A nanobody against a DUF2787 domain: side-chain changes at a mixed helix and strand surface

The target is a DUF2787 domain-containing protein from Aeromonadaceae, and the sequence used here may be one domain of it. The binder is a nanobody, a single antibody domain of 112 residues that meets its target mainly through three loops, CDR1, CDR2 and CDR3. Structures and outcomes alike are computed by a structure prediction model, and none has been checked by experiment. Residues are numbered sequentially along each chain, not by an antibody scheme.

Target sequence: MSNRDIALNWQGLSLPVSRQLAVCLTDLLNGHHPAWPQARAVTMNFRDPDYGPESGGFHPVEIRLQRQGNLWSLVYITDFSYVGMGDYAELAKEVDFDFSSQEGLVAYAHVVPLSELGEFYELWEGNFLTYLSLGVYAITVATG

Starting design: EVQLVESGGGLVQAGGSLRLSCVASGITISRRFMAWYRQPPGNERDWVATIYESFSLYADSVKGRFTVSRDNAKNTLYLQMNSLEPEDTATYYCWDARDQIWGQGTLVTVSS

A model of the two together, with the target as the first chain:
Amino acid sequence: MSNRDIALNWQGLSLPVSRQLAVCLTDLLNGHHPAWPQARAVTMNFRDPDYGPESGGFHPVEIRLQRQGNLWSLVYITDFSYVGMGDYAELAKEVDFDFSSQEGLVAYAHVVPLSELGEFYELWEGNFLTYLSLGVYAITVATG
Amino acid sequence: EVQLVESGGGLVQAGGSLRLSCVASGITISRRFMAWYRQPPGNERDWVATIYESFSLYADSVKGRFTVSRDNAKNTLYLQMNSLEPEDTATYYCWDARDQIWGQGTLVTVSS
Repeated sequence: MSNRDIALNWQGLSLPVSRQLAVCLTDLLNGHHPAWPQARAVTMNFRDPDYGPESGGFHPVEIRLQRQGNLWSLVYITDFSYVGMGDYAELAKEVDFDFSSQEGLVAYAHVVPLSELGEFYELWEGNFLTYLSLGVYAITVATG
Repeated sequence: EVQLVESGGGLVQAGGSLRLSCVASGITISRRFMAWYRQPPGNERDWVATIYESFSLYADSVKGRFTVSRDNAKNTLYLQMNSLEPEDTATYYCWDARDQIWGQGTLVTVSS
């Protein structure tokens, strides 16, 4: 349990979100002191500054939380990658786990019920937590 | 240069089986989404299957009949097609979702 007693709502999720992820997100919230009484949502961005379409690297990740009463809940987890070749490459959502709509996006295009992505989510989350522990990301936290 | 080369297409009787292969070069197929699409004559390309490591998804029309798999050591993607129907007649394409690269296609004709 982190030093900050943030009330996070992890129950009833359609995906097997780990306690380790919950601790990491709680620690990031504790390290960020915006005007919390006014904040209703937080967006965290995890960026490898060396990631590019030719160089490769670690995919950007965005995680959004929202406050409902005194609880914070996951809204979405999004993983991005460059699509396309050379100078035409564009950053796009490769994977999206949307807890608010209960839909998942995989391979840029396939929308499926979130509950069908449990096995893939565990693979994805395991990799993300590993990369996070390696310190590969520049992390920003923004309210709004 | 990224290239995808499909093979294994041909003429097969309804109820038969074929295995398609897609050899990739210039990329490593592990830890990326790879897919099979098919284009029936005179129609648009339809999604068939997608794979990422051990995770796979299938179009409803092929569930239970088709199996996508990969061999990372050979950098090759496979599509095992069983219980083929005339409606499966199409040119089959391997697709690299990240680079948005198509292979040249391999023709499958299912005769009644």

The site on the target combines helix and strand. The helical part offers Leu117, Phe120, Leu123 and Trp124, a largely greasy surface with Glu119 and Asn127 among them. The strands contribute Val83, Val95, Val106 and Val112, together with Glu94 and His110, and loops supply Gly84, Met85, Ala107 and Tyr108. In the starting design, the binder's CDR1 residue Phe33 sits against Glu94, Val95, Val106, Ala107 and Phe120. From CDR2, Tyr52 and Phe55 cover the helix, while Thr50 and the framework residue Trp47 hydrogen-bond to His110. CDR3 runs along the strand edge and loops, where the backbone of Arg98 hydrogen-bonds to the backbone of Gly84.

The first variant carries F33L in CDR1 and F55I in CDR2. Phe33 fills the pocket just described, and Phe55 lies against Leu117 and Phe120 of the target. The predicted affinity shows a steep decline from the starting design, which remains the best design so far. The model no longer places this binder reliably, so no new contacts can be read. Both mutations replace a flat aromatic ring with a smaller aliphatic chain, which probably covers less of the greasy surface, though the pair cannot be separated.

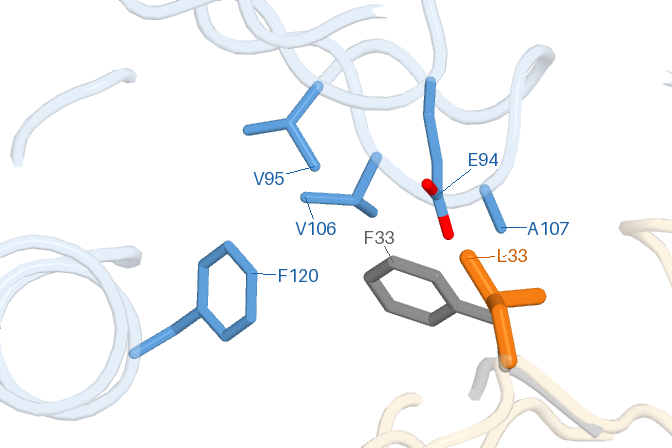
Close-up of F33L, laid onto the earlier design's pose, with the old side chain in gray, the new one in orange and target residues Glu94, Val95, Val106, Ala107 and Phe120 in blue. Throughout, dashed lines are the polar contacts of just the one model drawn; the text follows the consensus of the predictions, so the two can differ.

The next variant turns to CDR3 with A97V and Q100N. Ala97 touches the target's Tyr108, and Gln100 lies along Val83. Against the target, this variant is predicted to perform worse than the best design so far, which is kept. Val97 still meets Tyr108 and reaches Ala107 as well, but Asn100 has no lasting contact. The shorter side chain at position 100 may give up the cover over Val83, although the share of each mutation is unknown.

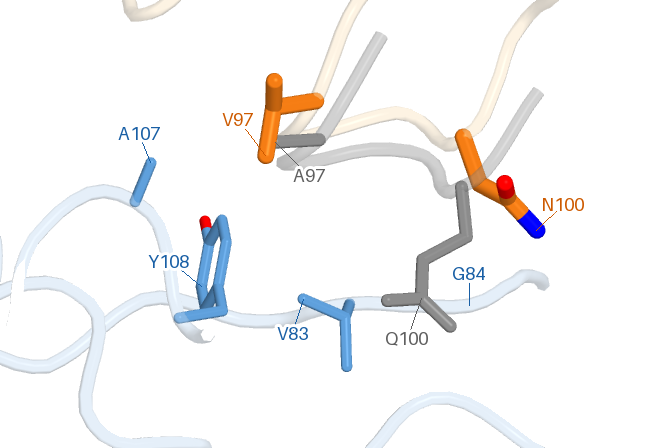
Close-up of A97V and Q100N, with target residues Val83, Gly84, Ala107 and Tyr108.

R31E and F55G come together in the following variant. Arg31, in CDR1, only grazes the target's Asn127, whereas Phe55 rests on Leu117 and Phe120. The variant may well bind the target far less tightly than the best design so far, on the model's prediction, and it is set aside. Its placement is too uncertain to give contacts. Glycine has no side chain with which to cover the helix, a likely contributor, but the charge reversal at position 31 is not tested separately.

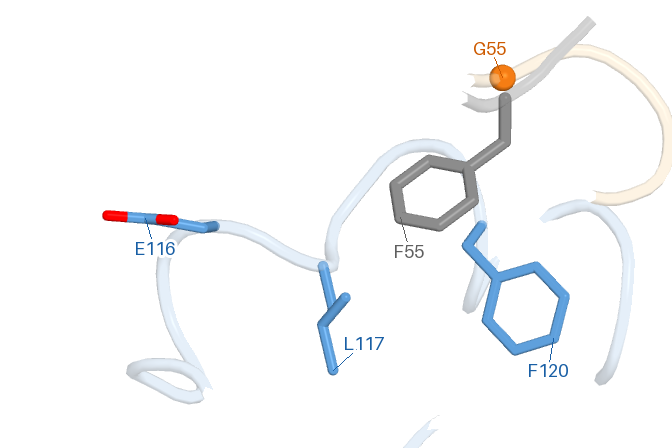
Close-up of F55G, laid onto the earlier design's pose, with target residues Glu116, Leu117 and Phe120.

Y52M and Q100L are then made on the same starting design. Tyr52 in CDR2 lies over the target's Phe120 and Leu123, and Gln100 in CDR3 lies along Val83. This entry is a marked regression from the best design so far, as predicted, and is not carried forward. The model does not settle on a dependable arrangement. Both new side chains are greasy, so hydrophobicity alone evidently does not suffice; the loss of the aromatic ring at position 52 is one plausible cause.

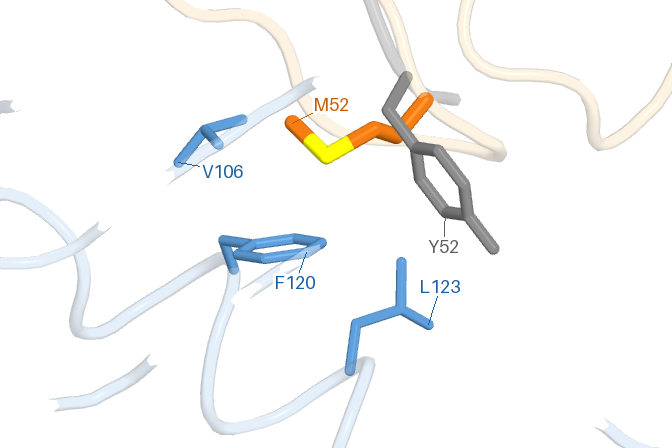
Close-up of Y52M, with target residues Val106, Phe120 and Leu123.

Another variant changes two CDR2 aromatics at once, with Y52I and F55L. Together the old residues span Leu117, Phe120 and Leu123 on the target's helix. Summed up in a word, the predicted result is "much worse", and the best design so far stands. No trustworthy contacts remain to compare. Two aliphatic chains likely make a poorer match to this surface than two rings, but the variant does not show which replacement matters more.

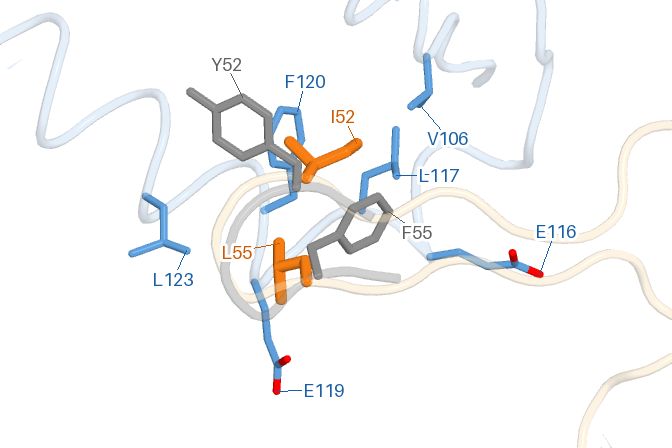
Close-up of F55L and Y52I, with target residues Val106, Glu116, Leu117, Glu119, Phe120 and Leu123.

A97S and R98Q alter neighbouring CDR3 residues. Ala97 touches Tyr108 of the target, and Arg98 holds Gly84 through a hydrogen bond between backbones. The binder with this pair is predicted to be a hit comparable to the best design so far, and the starting design is retained. Ser97 still meets Tyr108, and Gln98 keeps the backbone bond. That bond does not depend on the side chain's charge, which fits the lack of change.

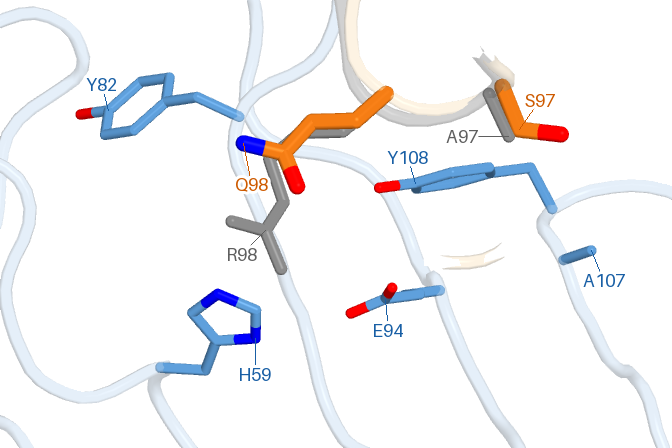
Close-up of R98Q and A97S, with target residues His59, Tyr82, Glu94, Ala107 and Tyr108.

A97S appears again, now with Y52N. Here Tyr52 covers Phe120 and Leu123, while Ala97 touches Tyr108. The predicted affinity falls far below that of the best design so far, which is unchanged. The interface can no longer be modelled with any assurance. Asparagine is small and polar, a probable mismatch for the greasy helix. Since A97S is tolerated in the preceding pair, Y52N is the likelier source of the loss, though this is not isolated.

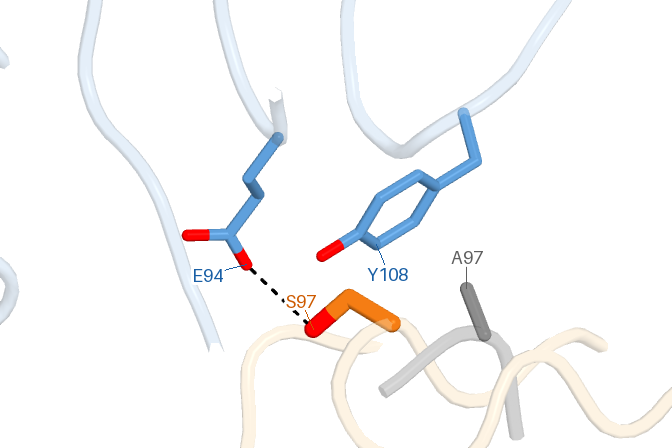
Close-up of A97S, with target residues Glu94 and Tyr108.

S54T in CDR2 is next combined with D99L in CDR3. Ser54 makes only slight contact with the target's Glu119, and Asp99 lies at the margin of Gly84 and Met85. Against the target, the variant is predicted to perform better than the starting design, and it becomes the best design so far. Thr54 remains peripheral, now near Leu123 as well as Glu119, while Leu99 settles against Met85. A greasy side chain probably suits Met85 better than a charged one, but the two mutations are not tested apart.

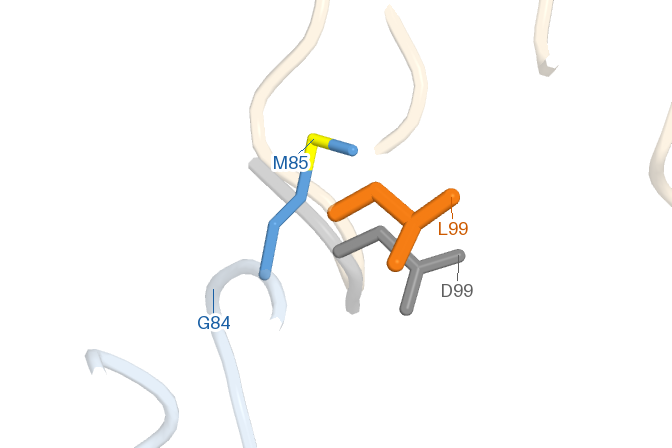
Close-up of D99L, with target residues Gly84 and Met85.

On this new background, F55S is paired with R98Q. Phe55 covers Leu117 and Phe120, and Arg98 now adds a salt bridge with the target's Glu94 to its backbone bond with Gly84. The variant may well bind the target less tightly than the best design so far, by prediction, and is dropped. Ser55 reaches only Phe120, and Gln98 keeps the backbone bond but not the salt bridge; the binder's Leu57 gains contact with Leu117. The smaller, polar serine probably covers the helix less well, while the lost salt bridge may also contribute.

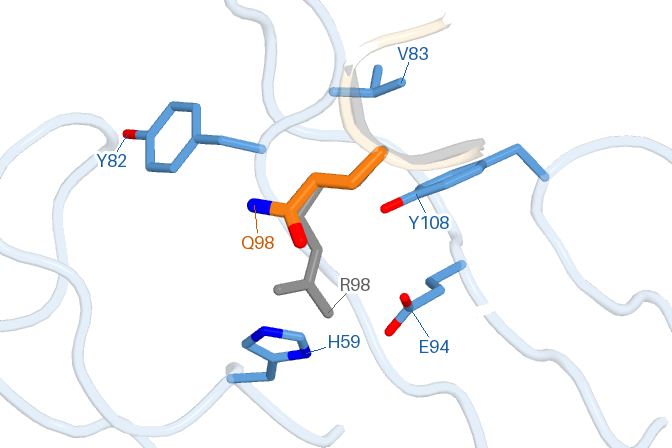
Close-up of R98Q, with target residues His59, Tyr82, Val83, Glu94 and Tyr108.

F55L returns, this time beside I101T. Phe55 has the same two helix partners, and Ile101 at the end of CDR3 makes slight contact with Met85. The entry is a large predicted regression from the best design so far, which stays in place. Leu55 still touches both Leu117 and Phe120, so a list of partners does not explain the fall. Thr101 loses its weak hold on the target. Leucine may cover the helix less fully than a ring, but I101T could share the blame.

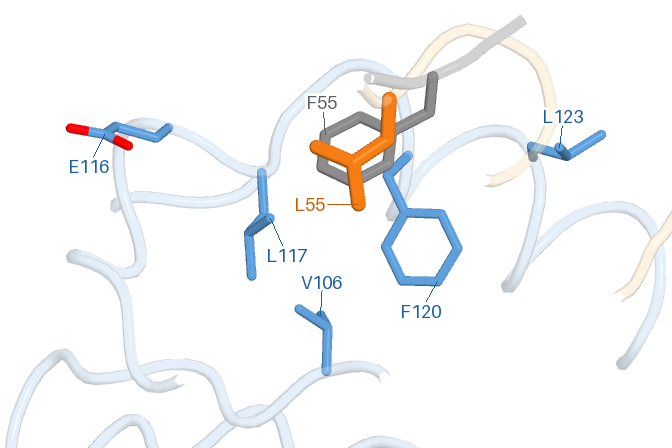
Close-up of F55L, with target residues Val106, Glu116, Leu117, Phe120 and Leu123.

R98P and L99D are adjacent mutations in CDR3. Arg98 makes the salt bridge with Glu94 and the backbone bond with Gly84, and Leu99 lies against Met85. In a word, the variant is predicted to be worse than the best design so far, and it is not adopted. Pro98 keeps the backbone bond but cannot form the salt bridge. Asp99 stays beside Met85, and the binder's Leu57 gains Val112. Placing a charge beside Met85 is a plausible cost, in combination with the change at position 98.

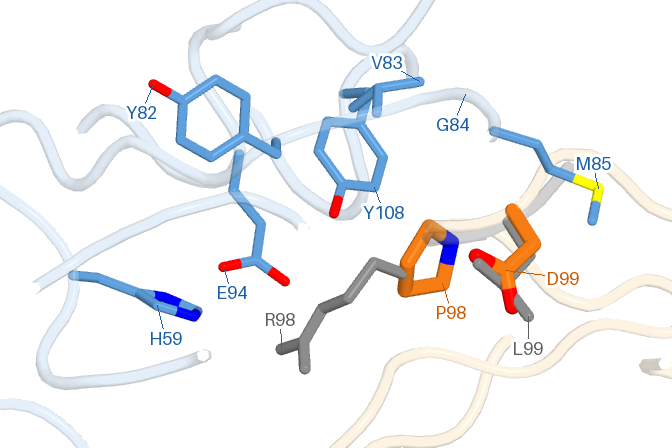
Close-up of R98P and L99D, with target residues His59, Tyr82, Val83, Gly84, Met85, Glu94 and Tyr108.

F55Q and L99V follow. Phe55 sits on Leu117 and Phe120, and Leu99 on Met85. The binder with these mutations is predicted to be a far weaker hit than the best design so far, which is kept. Its contacts cannot be assigned with any certainty. Glutamine is polar where the target's helix is mainly greasy, a probable disadvantage, but the effect of shortening Leu99 is not separated from it.

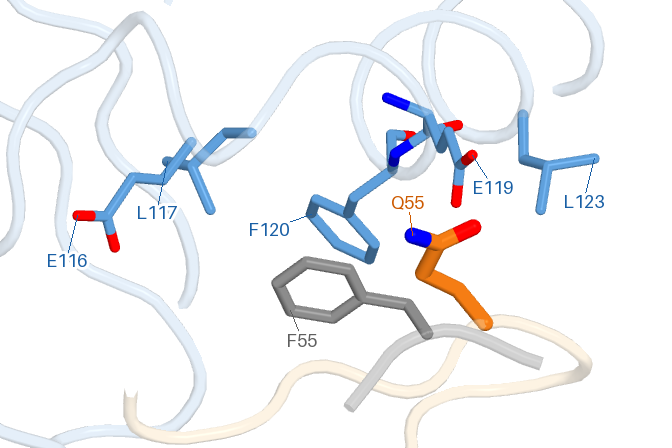
Close-up of F55Q, with target residues Glu116, Leu117, Glu119, Phe120 and Leu123.

Y52V is then joined to R98Q. In the best design so far Tyr52 covers Phe120, and Arg98 holds Glu94 by charge and Gly84 by its backbone. The predicted affinity again shows a sharp decline, and the pair is discarded. The model gives no reliable account of the new interface. Valine lacks the ring and reach of tyrosine, which likely reduces cover over the helix; the removal of the positive charge is a second possible factor.

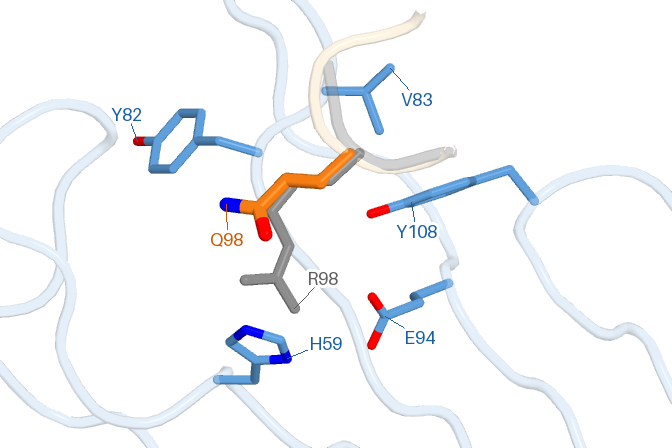
Close-up of R98Q, with target residues His59, Tyr82, Val83, Glu94 and Tyr108.

T54G and F55G place two glycines side by side in CDR2. Thr54 is peripheral to Glu119 and Leu123, whereas Phe55 lies squarely on Leu117 and Phe120. The variant is predicted to perform far worse against the target than the best design so far, and nothing is carried forward. No dependable pose is available. Removing both side chains strips cover from the helix, and adjacent glycines may also make the loop more flexible.

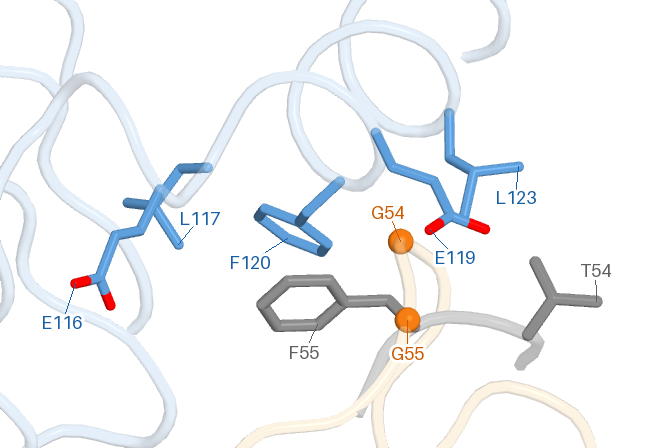
Close-up of F55G and T54G, laid onto the earlier design's pose, with target residues Glu116, Leu117, Glu119, Phe120 and Leu123.

R31F in CDR1 is combined with F55W in CDR2. Arg31 hydrogen-bonds to the target's Tyr131, and Phe55 covers Leu117 and Phe120. The variant may well bind the target more tightly than the best design so far, according to the prediction, and it takes that place. Phe31 rests on Asn127, and Trp55 keeps both helix partners, although Trp47 and Thr50 lose their hydrogen bonds to His110. The larger aromatic surface probably outweighs those polar losses, with credit undivided between the mutations.

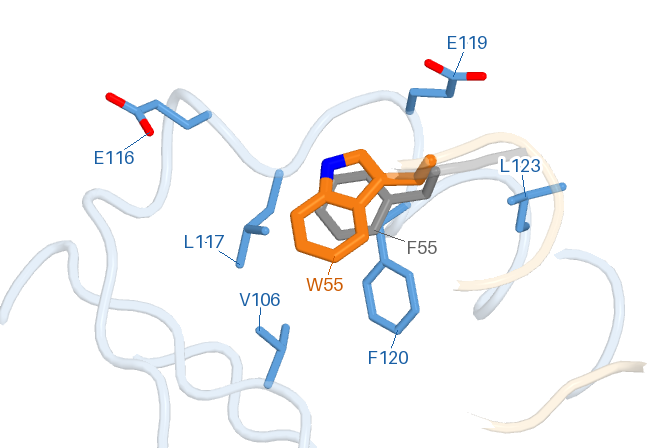
Close-up of F55W, with target residues Val106, Glu116, Leu117, Glu119, Phe120 and Leu123.

Y52W is next tried with R98Q. Tyr52 lies on Phe120, while Arg98 hydrogen-bonds to His59, pairs with Glu94 and keeps its backbone bond to Gly84. The entry is a predicted improvement on the best design so far, and both mutations are retained. Trp52 covers Phe120 and Leu123, and the hydrogen bonds from Trp47 and Thr50 to His110 return. Gln98 preserves only the backbone bond. The broader ring at position 52 is the likely gain, evidently enough to offset the lost salt bridge.

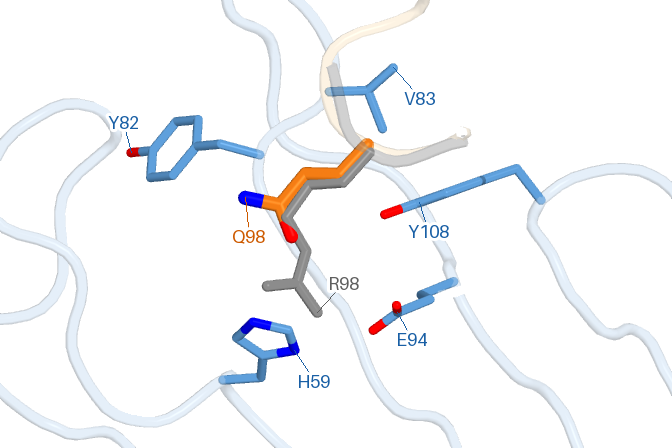
Close-up of R98Q, with target residues His59, Tyr82, Val83, Glu94 and Tyr108.

S56A and Q98A both introduce alanine. Ser56 in CDR2 has no lasting contact with the target, and Gln98 in CDR3 holds Gly84 through its backbone. In a word, the predicted outcome is "better", and this variant becomes the best design so far. Ala56 remains without a partner and Ala98 keeps the backbone bond, while the unchanged Trp52 now also touches Trp124. The contacts at the two mutated positions do not explain the gain.

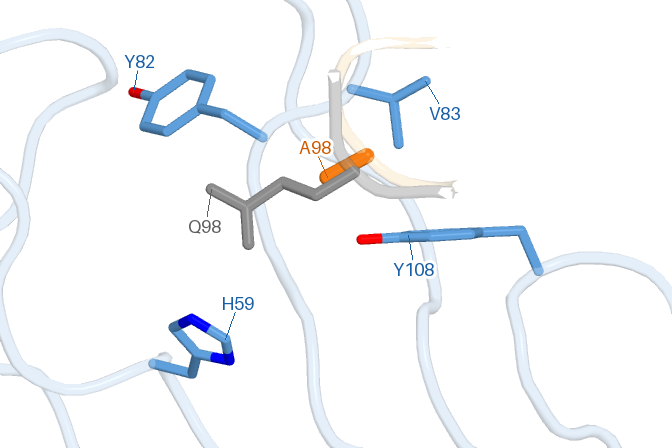
Close-up of Q98A, with target residues His59, Tyr82, Val83 and Tyr108.

A97L and A98D enlarge two small CDR3 residues. Ala97 touches Tyr108, and Ala98 makes the backbone bond to Gly84. The binder with this pair is predicted to be a much weaker hit than the best design so far, and it is rejected. Leu97 meets Ala107 and Tyr108; Asp98 keeps the backbone bond and adds a hydrogen bond to Tyr108, but its negative charge lies close to the target's Glu94. The hydrogen bonds from Trp47 and Thr50 to His110 also disappear. Repulsion between like charges is a probable cause, though the bulk of Leu97 may contribute.

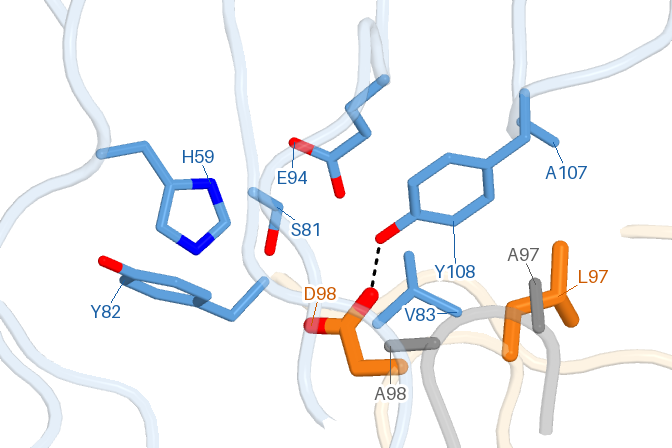
Close-up of A98D and A97L, with target residues Ser81, His59, Tyr82, Val83, Glu94, Ala107 and Tyr108.

The overall best is therefore the variant that introduces S56A and Q98A. Relative to the starting design it carries R31F, Y52W, S54T, F55W, S56A, R98A and D99L, and it is predicted to be far better, with an interface the model places confidently.

Final design: EVQLVESGGGLVQAGGSLRLSCVASGITISFRFMAWYRQPPGNERDWVATIWETWALYADSVKGRFTVSRDNAKNTLYLQMNSLEPEDTATYYCWDAALQIWGQGTLVTVSS

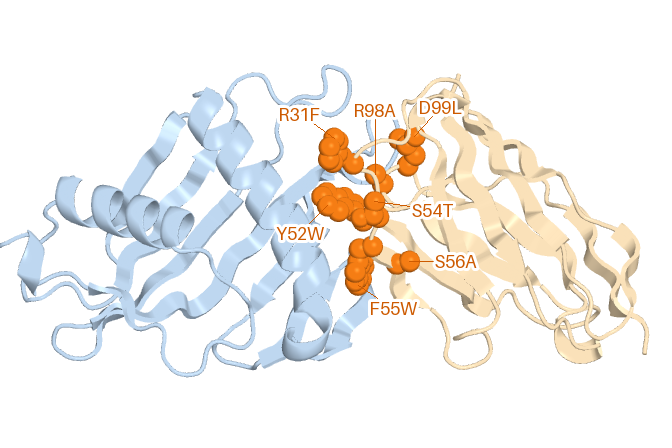
The whole final complex, with the target in pale blue, the binder in pale orange and the side chains that differ from the start as orange spheres.

Taken together, the predictions favor a binder that lays broad aromatic side chains over the target's helix. Positions 52 and 55 carry much of this contact. At position 52 the variants with methionine, isoleucine, asparagine or valine all fall far behind, while the one with tryptophan advances. At position 55 isoleucine, leucine, glycine, glutamine and serine all accompany losses, and tryptophan accompanies a gain. Every one of these mutations is made with a partner, so the pattern is stronger than any single comparison. Phe33 also appears worth keeping, although its only replacement, leucine, is tested beside a change at position 55.

Along the strand edge, the needs are different. Position 97 favors a small residue: serine appears tolerated, whereas the variants with valine and leucine do worse, each with another mutation present. Position 98 chiefly supplies a backbone bond to Gly84, and the best design has alanine there. A positive charge can pair with Glu94 but seems dispensable, while a negative charge is best avoided. At position 99, leucine suits the greasy neighbour Met85, and the variants with aspartate or valine lose ground in combination with other changes. Gln100 is prudently left alone, since both variants that alter it decline. Trp47 and Thr50 can add hydrogen bonds to His110, but one improved variant lacks them, so they look helpful rather than decisive. The predictions thus favor wide aromatic cover on the helix, small or greasy residues suited to their neighbours in CDR3, and no added negative charge near Glu94.